Target, an RsbRD N-terminal domain-containing protein (RsbT co-antagonist) from a Deltaproteobacteria bacterium: MEDLVINELTAIKTMVIRWKEAYLRDAPLDGGGEFLVEEFREEVTSYVVPYVRRLFENKYLNEAEVSDFLGSCYLQVEELQNALEELEHSWLRIVDKG

Starting antibody Fv: VH: EVQLEQSGAELMKPGASVKISCKATGYDLAIRMMEWIKQRPGHSLEWIGEILAGLGNTYYNEKVKGKVTFTADASSNTAYMQLSSLTSEDSAVYYCARRFQGLDYWGQGTTLTVSS VL: DIELTQSPATLSVTPGDSVSLSCRASQSVSSFLHWYQQKSHESPRLLIKYTKTLESGIPSRFSGSGSGTDFTLSINSVETEDFGVYFCQQKLDGILTFGGGTKLDIK

Structure prediction before any mutation:
């Protein structure tokens, strides 16, 4: 894998992580944030996947490298889902007290 | 503080080209979608298209195919929209807007008047 | 393309009235519907994201409801600064669309 390709994938991964962090920062405190997970997933699928597939089609990446990289991006979507579930659980404890 | 500052008003002749700028401060424009919107007087908002500068992705409304080109300059954190082959139908206010969970920040608008 | 139909086109009210503005989508947009306010000679501003979540700094007299195809923006006790045009917006399948707008005028 060429250094320019590694730099591009690192920049893309950094961007995806910053997307996740922004979704989490703006999540509703009262729960009901699951639509944010679906929107984040759709943005990865719509904007990241086609770019990485072009790298594969142009022989900059092989199938395993594509699978590993996209898997790591979608792991960020799973991390958002887990974090939102934690946030909702904490909110329910607060509301139950009242 | 996030801010989008657009270039000033333009008066152009039919057939010319114009380039409208949108300078972002307070965030890295490379990591967020930039939307471009047209509004003719008394009309609704019309989506022109978008750019994700970090990936170089551009998406255009089918209705503006061949009319519009988006670019960006990372060093100045500035997005651009070029309109070509201007006609009176291109007279409008043009907005840039950042998209993250809706269009959360808007430029002040650039008025384009195309007059013979 | 998904069409967003806003009604009424114009709504004339007196400050202190409560109002509801309608946005109907030609097909389901789930909860991915946002509302904007545009005052005369100003840029639009985001009021409500994801159907019902108020954007930071937006007064609590604004609220949103609905799902799927039918959405409502409500203003409880309209104030003089609320007059202007209100737009709904969605983005599905890579296509971003706005409603035609509802103008909120002083009676």
């Amino acid at each position: 894998m060429e250094d320019l390709v590694i730099n591009e994938l690192t920049a893309i991964k950094t961007m995806v992580i910053r997307w996740k962090e922004a979704y989490l920062r703006d999540a509703p405190l009262d729960g009901g944030g699951e639509f944010l997970v679906e929107e984040f997933r759709e943005e990865v699928t719509s904007y990241v996947v086609p770019y990485v597939r072009r790298l594969f089609e142009n022989k900059y990446l092989n199938e395993a490298e594509v699978s590993d990289f996209l898997g790591s991006c979608y792991l960020q979507v799973e991390e958002l889902q887990n974090a939102l579930e934690e946030l909702e659980h904490s909110w329910l404890r607060i509301v139950d007290k009242g | 503080e996030v801010q989008l500052e657009q270039s000033g008003a333009e008066l152009m002749k039919p057939g010319a080209s114009v380039k409208i700028s949108c300078k972002a401060t307070g965030y890295d424009l490379a990591i967020r979608m930039m939307e471009w919107i047209k509004q003719r007087p008394g009309h609704s908002l019309e989506w022109i298209g978008e750019i994700l500068a970090g990936l170089g992705n551009t998406y255009y409304n089918e209705k503006v195919k061949g009319k519009v080109t988006f670019t960006a300059d990372a060093s100045s954190n500035t997005a651009y929209m070029q309109l070509s082959s201007l006609t009176s139908e291109d007279s409008a206010v043009y907005y840039c807007a950042r998209r993250f969970q809706g269009l959360d920040y808007w430029g002040q608008g650039t008025t384009l008047t195309v007059s013979s | 393309d998904i069409e967003l139909t806003q009604s009424p086109a114009t709504l004339s009210v007196t400050p202190g009235d409560s109002v509801s503005l309608s946005c109907r989508a030609s097909q389901s947009v789930s909860s991915f519907l946002h509302w904007y306010q545009q005052k005369s000679h100003e840029s639009p501003r985001l009021l409500i994201k994801y159907t019902k979540t108020l954007e930071s700094g937006i007064p609590s007299r604004f609220s949103g409801s609905g799902s799927g195809t039918d959405f409502t923006l409500s203003i409880n006790s309209v104030e003089t600064e609320d007059f202007g045009v209100y737009f709904c917006q969605q983005k599905l399948d890579g296509i971003l669309t706005f409603g035609g707008g509802t103008k909120l005028d002083i009676k």

The site is helical, with a nonpolar stretch at target A11, I12 and M15, aromatics at W19, Y23, F35, Y47 and Y51, and acids including D26, E39 and E43. The heavy chain covers most of it, while the light chain lies mainly over target F35, L36 and E39. Numbering is sequential along each chain. All structures and binding outcomes here are computed rather than measured.

Heavy-chain N57→F is predicted to strengthen binding greatly. The asparagine hydrogen-bonds to the backbone of target Y47, whereas the phenylalanine rests against that residue, as heavy-chain L52 now does too. Nonpolar cover of the tyrosine apparently outweighs the losses, which include the heavy-chain E50 hydrogen bond to it and the heavy-chain R99 salt bridge to target E43. This mutant becomes the running best.

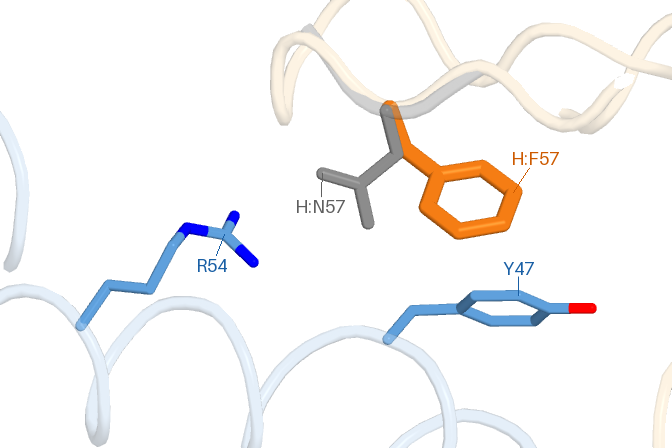
Heavy-chain N57→F beside target Y47 and R54, with the old side chain gray, the new one orange and target residues blue. The close-ups each come from a single predicted structure, whose polar contacts are dashed; the discussion ignores those that don't recur across predictions.

With heavy-chain R32→E, the modelled interaction gets weaker. The arginine only grazes target W19, A22 and E43. Glutamate finds a salt bridge to target R18, but heavy-chain I31 loses its backbone hydrogen bond to target W19, and heavy-chain F100 leaves target Y23. The new ion pair may come at the cost of the surrounding fit, and the arginine stays.

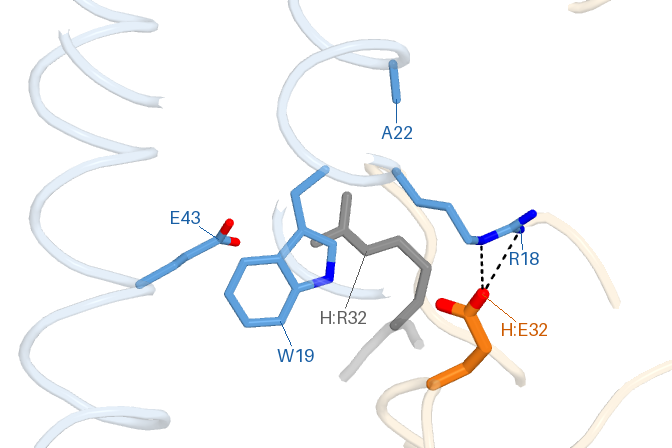
Heavy-chain R32→E with target R18, W19, A22 and E43.

Light-chain Y50→F leaves predicted binding about the same. The ring still lies against target F35, L36 and E39, but without a hydroxyl it cannot hydrogen-bond to E39. That bond seems dispensable, or is offset by a new backbone hydrogen bond between heavy-chain Q101 and target E39. The substitution is not kept.

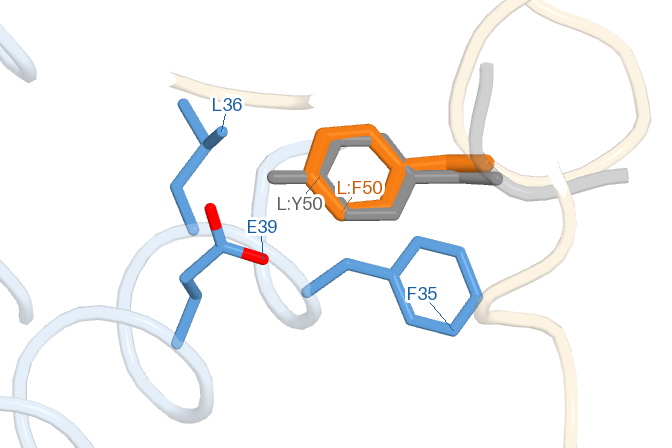
Light-chain Y50→F with target F35, L36 and E39.

Heavy-chain M33→P / light-chain F32→L is expected to enhance affinity. Proline keeps the methionine's contact with target Y47, and leucine stays on target F35 while trading E38 for E39. Heavy-chain E50 regains its hydrogen bond to target Y47, and heavy-chain R99 its salt bridge to target E43. The smaller side chains may let the surfaces settle together, though neither can be credited alone. Both enter the running best.

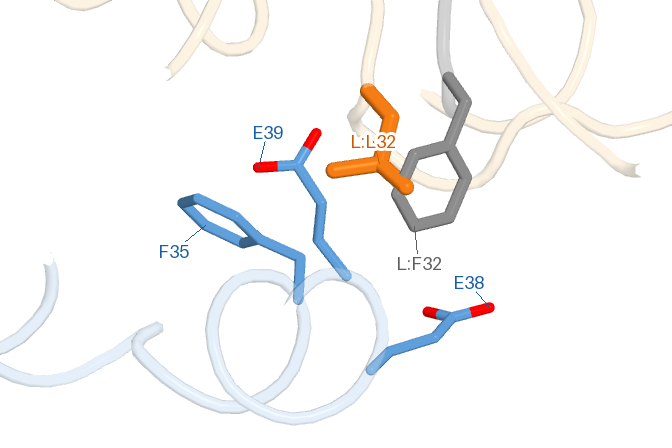
Light-chain F32→L with target F35, E38 and E39.

Heavy-chain R32→G is predicted to weaken binding sharply. In the running best, the arginine now lies against target W19 and pairs with target E43, while glycine scarcely reaches W19. Heavy-chain P33 and L55 also come away from target Y47, and L55 from target Y51. Removing the charge and making the loop more flexible probably unsettles this whole region, and the mutant is dropped.

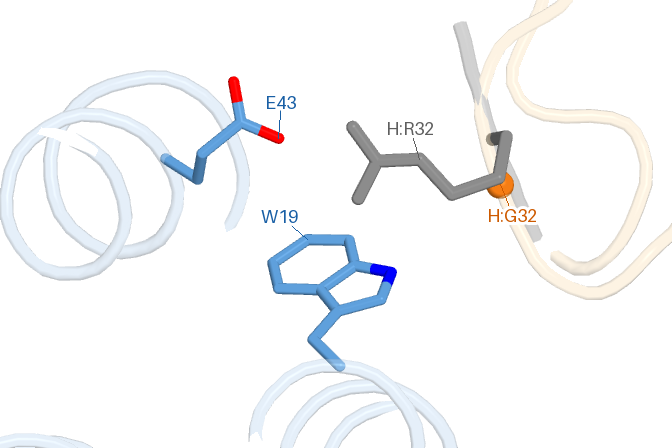
Heavy-chain R32→G with target W19 and E43.

Expected affinity hardly moves with heavy-chain A30→I. Either residue only brushes target M15, so the added nonpolar bulk seems to find little to cover. Some contacts shift elsewhere, and the running best keeps alanine.

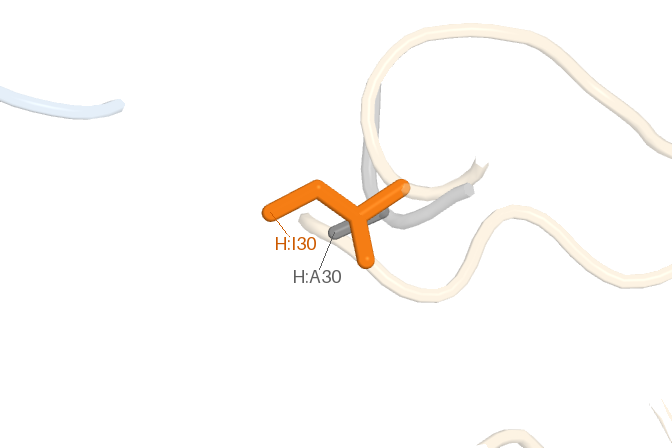
Heavy-chain A30→I, with no target residue near enough to draw.

Heavy-chain R32→L is expected to reduce affinity. Leucine has no lasting contact with the target, giving up the arginine's hold on target W19 and E43. As with glycine, heavy-chain P33 and L55 slip off target Y47. Nonpolar bulk appears to be no replacement for a long, positively charged side chain, so arginine is retained.

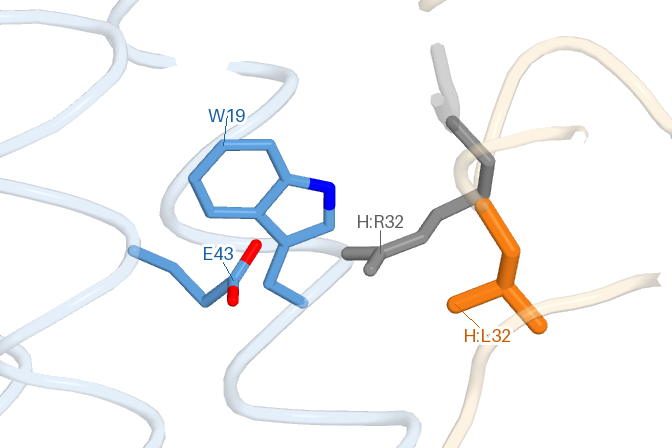
Heavy-chain R32→L with target W19 and E43.

For light-chain Y50→N, the modelled interaction is essentially as strong as before. The shorter side chain keeps target F35 but loses L36 and E39, including the hydrogen bond. Heavy-chain Q101 picks up target L36, which may compensate. The running best is unchanged.

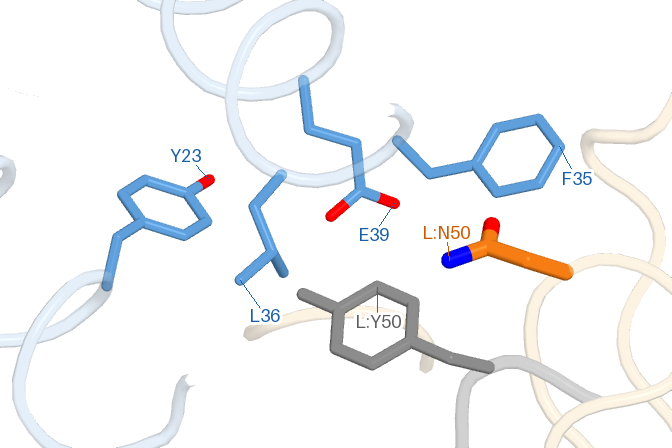
Light-chain Y50→N with target Y23, F35, L36 and E39.

Heavy-chain R99→Y / light-chain S31→F has little effect on predicted binding. The arginine's salt bridge to target E43 and hydrogen bond to target Y47 give way to a glancing contact with target E39. The phenylalanine touches target F35 less than the serine does. The contacts do not explain why these losses cost so little, and neither substitution is carried forward.

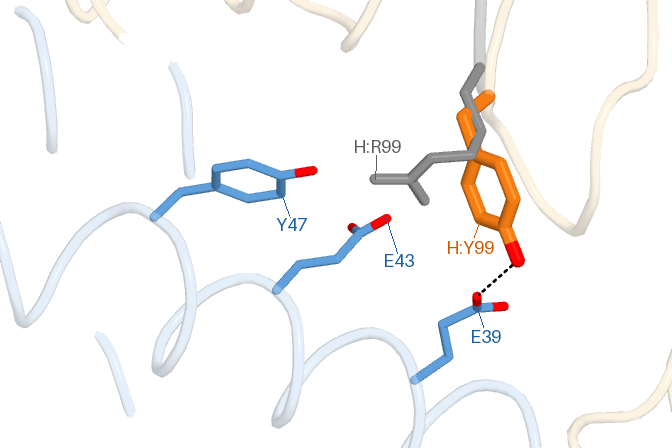
Heavy-chain R99→Y with target E39, E43 and Y47.

Heavy-chain G54→F / F57→K is expected to leave affinity about level. Where glycine only skims target M15, the new ring covers target A11, I12 and M15. Lysine still lies along target Y47, but offers no aromatic face. A gain on the nonpolar stretch could be cancelling a loss at the tyrosine, although the pair cannot establish that. It is set aside.

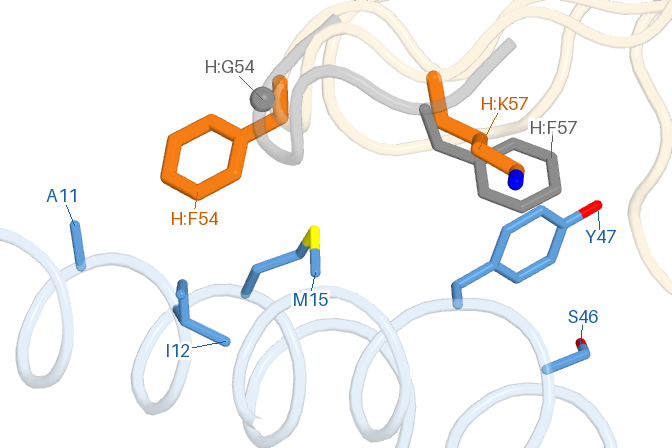
Heavy-chain G54→F / F57→K with target A11, I12, M15, S46 and Y47.

With heavy-chain R32→Y / L52→F, the modelled interaction gets much weaker. Tyrosine meets target A22 in place of W19 and E43, while phenylalanine keeps the leucine's contacts with target W19 and Y47. Heavy-chain P33 and L55 again leave target Y47. The resemblance to the glycine and leucine mutants points to the missing arginine, though the larger residue at heavy-chain 52 may contribute. Both are discarded.

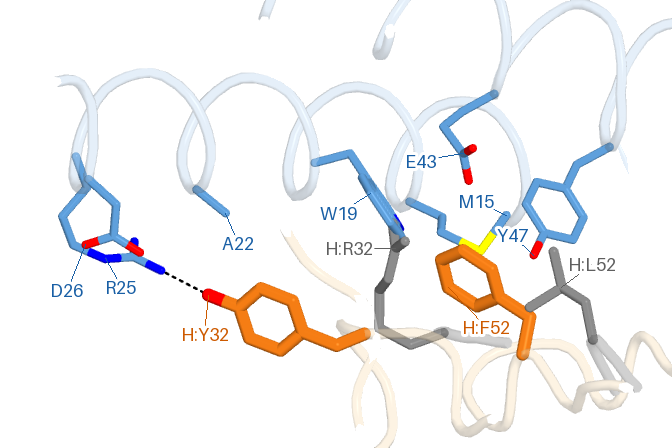
Heavy-chain R32→Y / L52→F with target residues including W19, A22, E43 and Y47.

Heavy-chain E50→D / light-chain K49→G is predicted to weaken binding. The shorter acid still touches and hydrogen-bonds to target Y47, but glycine removes the framework lysine's salt bridge to target D26. Heavy-chain L55 also loses target Y51, and light-chain S31 loses target F35. Either the shorter reach or the framework change could be responsible, and the running best stands.

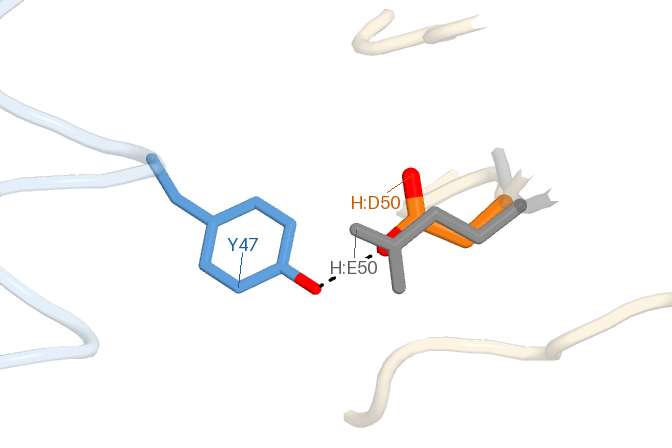
Heavy-chain E50→D with target Y47.

The modelled interaction gets stronger with heavy-chain G54→L / light-chain L33→F. The new leucine settles on target A11 and M15, while light-chain 33 has no persistent target contact before or after. Target R18 gains a salt bridge from heavy-chain D28 and contact with heavy-chain I31, although light-chain K49 loses its bridge to target D26. Covering the nonpolar stretch is the likeliest benefit, but an indirect light-chain effect remains possible. Both substitutions join the running best.

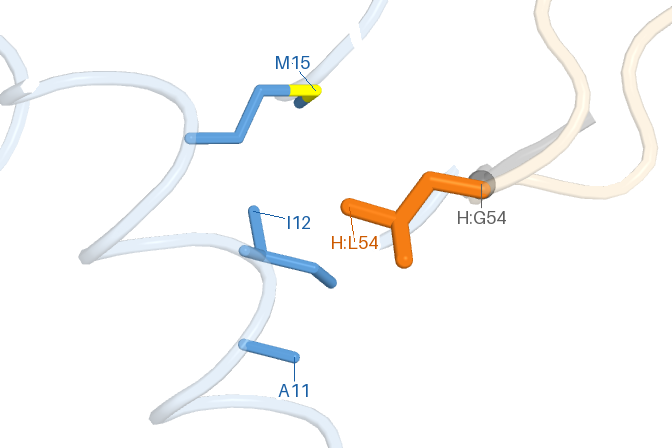
Heavy-chain G54→L with target A11, I12 and M15.

Light-chain S31→N / L32→F makes no clear difference to expected affinity. Asparagine touches target F35 as serine does, and phenylalanine keeps target E38 and E39 while losing F35. This edge of the interface seems tolerant, and the pair is not adopted.

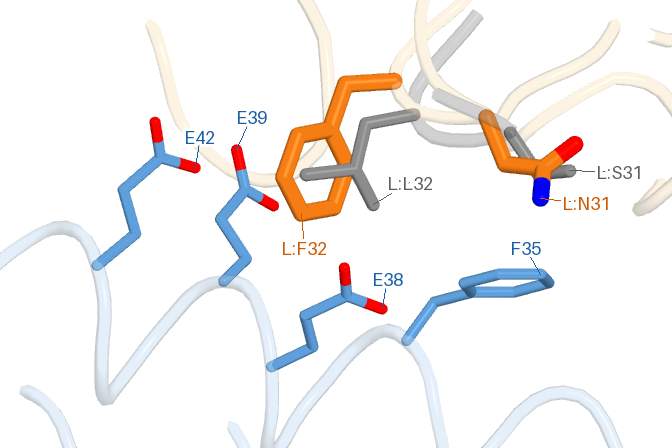
Light-chain S31→N / L32→F with target F35, E38, E39 and E42.

Heavy-chain F100→H / light-chain Y50→K is expected to reduce affinity substantially. Histidine stays on target A22 and Y23 and adds a hydrogen bond to target D26. Lysine keeps only target F35 and forms no salt bridge with the nearby acids. Since light-chain 50 tolerates phenylalanine and asparagine, the more polar ring at heavy-chain 100 is a suspect, but an unpaired lysine could also be costly. Neither is kept.

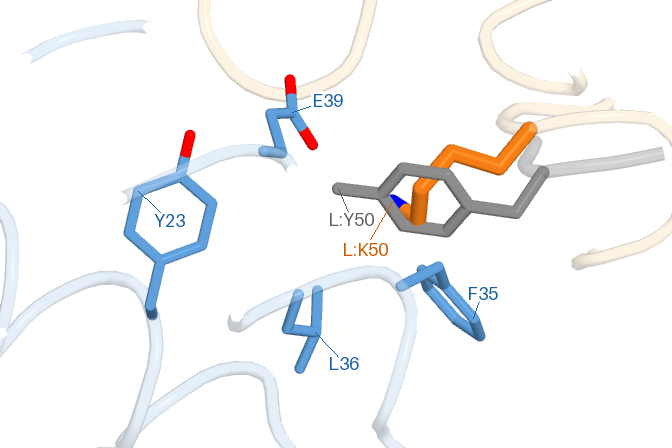
Light-chain Y50→K with target Y23, F35, L36 and E39.

Heavy-chain L55→R / F100→L is predicted to weaken binding greatly. Arginine retains target I12 and Y51 but loses M15 and Y47. The new leucine still reaches target A22 and Y23, without a ring to lay against them. A charge on a nonpolar surface and the loss of aromatic packing are both plausible causes, and the mutant is rejected.

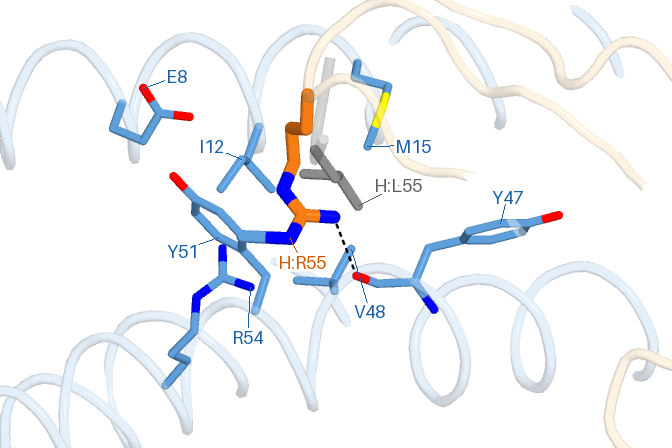
Heavy-chain L55→R with target residues including I12, M15, Y47 and Y51.

The overall best carries heavy-chain M33→P / G54→L / N57→F and light-chain F32→L / L33→F. It is predicted to bind much more strongly than the start, and its interface is modelled with confidence.

Final design: VH: EVQLEQSGAELMKPGASVKISCKATGYDLAIRPMEWIKQRPGHSLEWIGEILALLGFTYYNEKVKGKVTFTADASSNTAYMQLSSLTSEDSAVYYCARRFQGLDYWGQGTTLTVSS VL: DIELTQSPATLSVTPGDSVSLSCRASQSVSSLFHWYQQKSHESPRLLIKYTKTLESGIPSRFSGSGSGTDFTLSINSVETEDFGVYFCQQKLDGILTFGGGTKLDIK

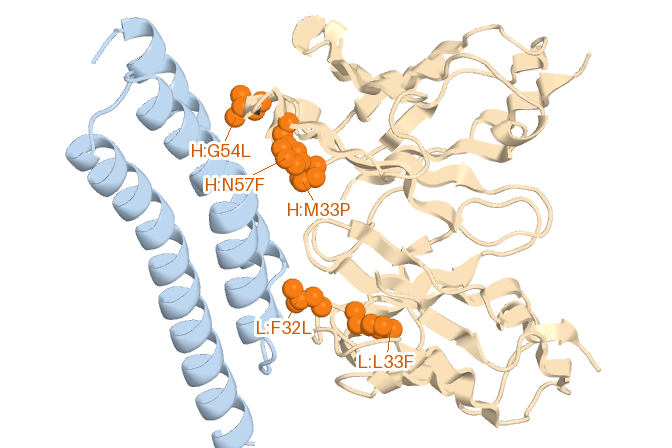
The final complex, with the target pale blue, the binder pale orange and side chains that differ from the start as orange spheres.

The predictions favor a binder that surrounds target Y47. Phenylalanine at heavy-chain 57 has the clearest support, alongside packing from heavy-chain P33, L52 and L55 and a hydrogen bond from heavy-chain E50. They also favor arginine at heavy-chain 32, within reach of target E43. On the less direct evidence of paired substitutions, they prefer leucines at heavy-chain 54 and 55 over target A11, I12 and M15, and phenylalanine at heavy-chain 100 against target A22 and Y23.

Heavy-chain 30 and 99 and light-chain 31, 32 and 50 look more permissive, although lysine at light-chain 50 remains suspect. The predictions argue against replacing heavy-chain R32 and, more tentatively, against putting a charge at heavy-chain 55 or giving up the nonpolar ring at heavy-chain 100, even for an extra hydrogen bond.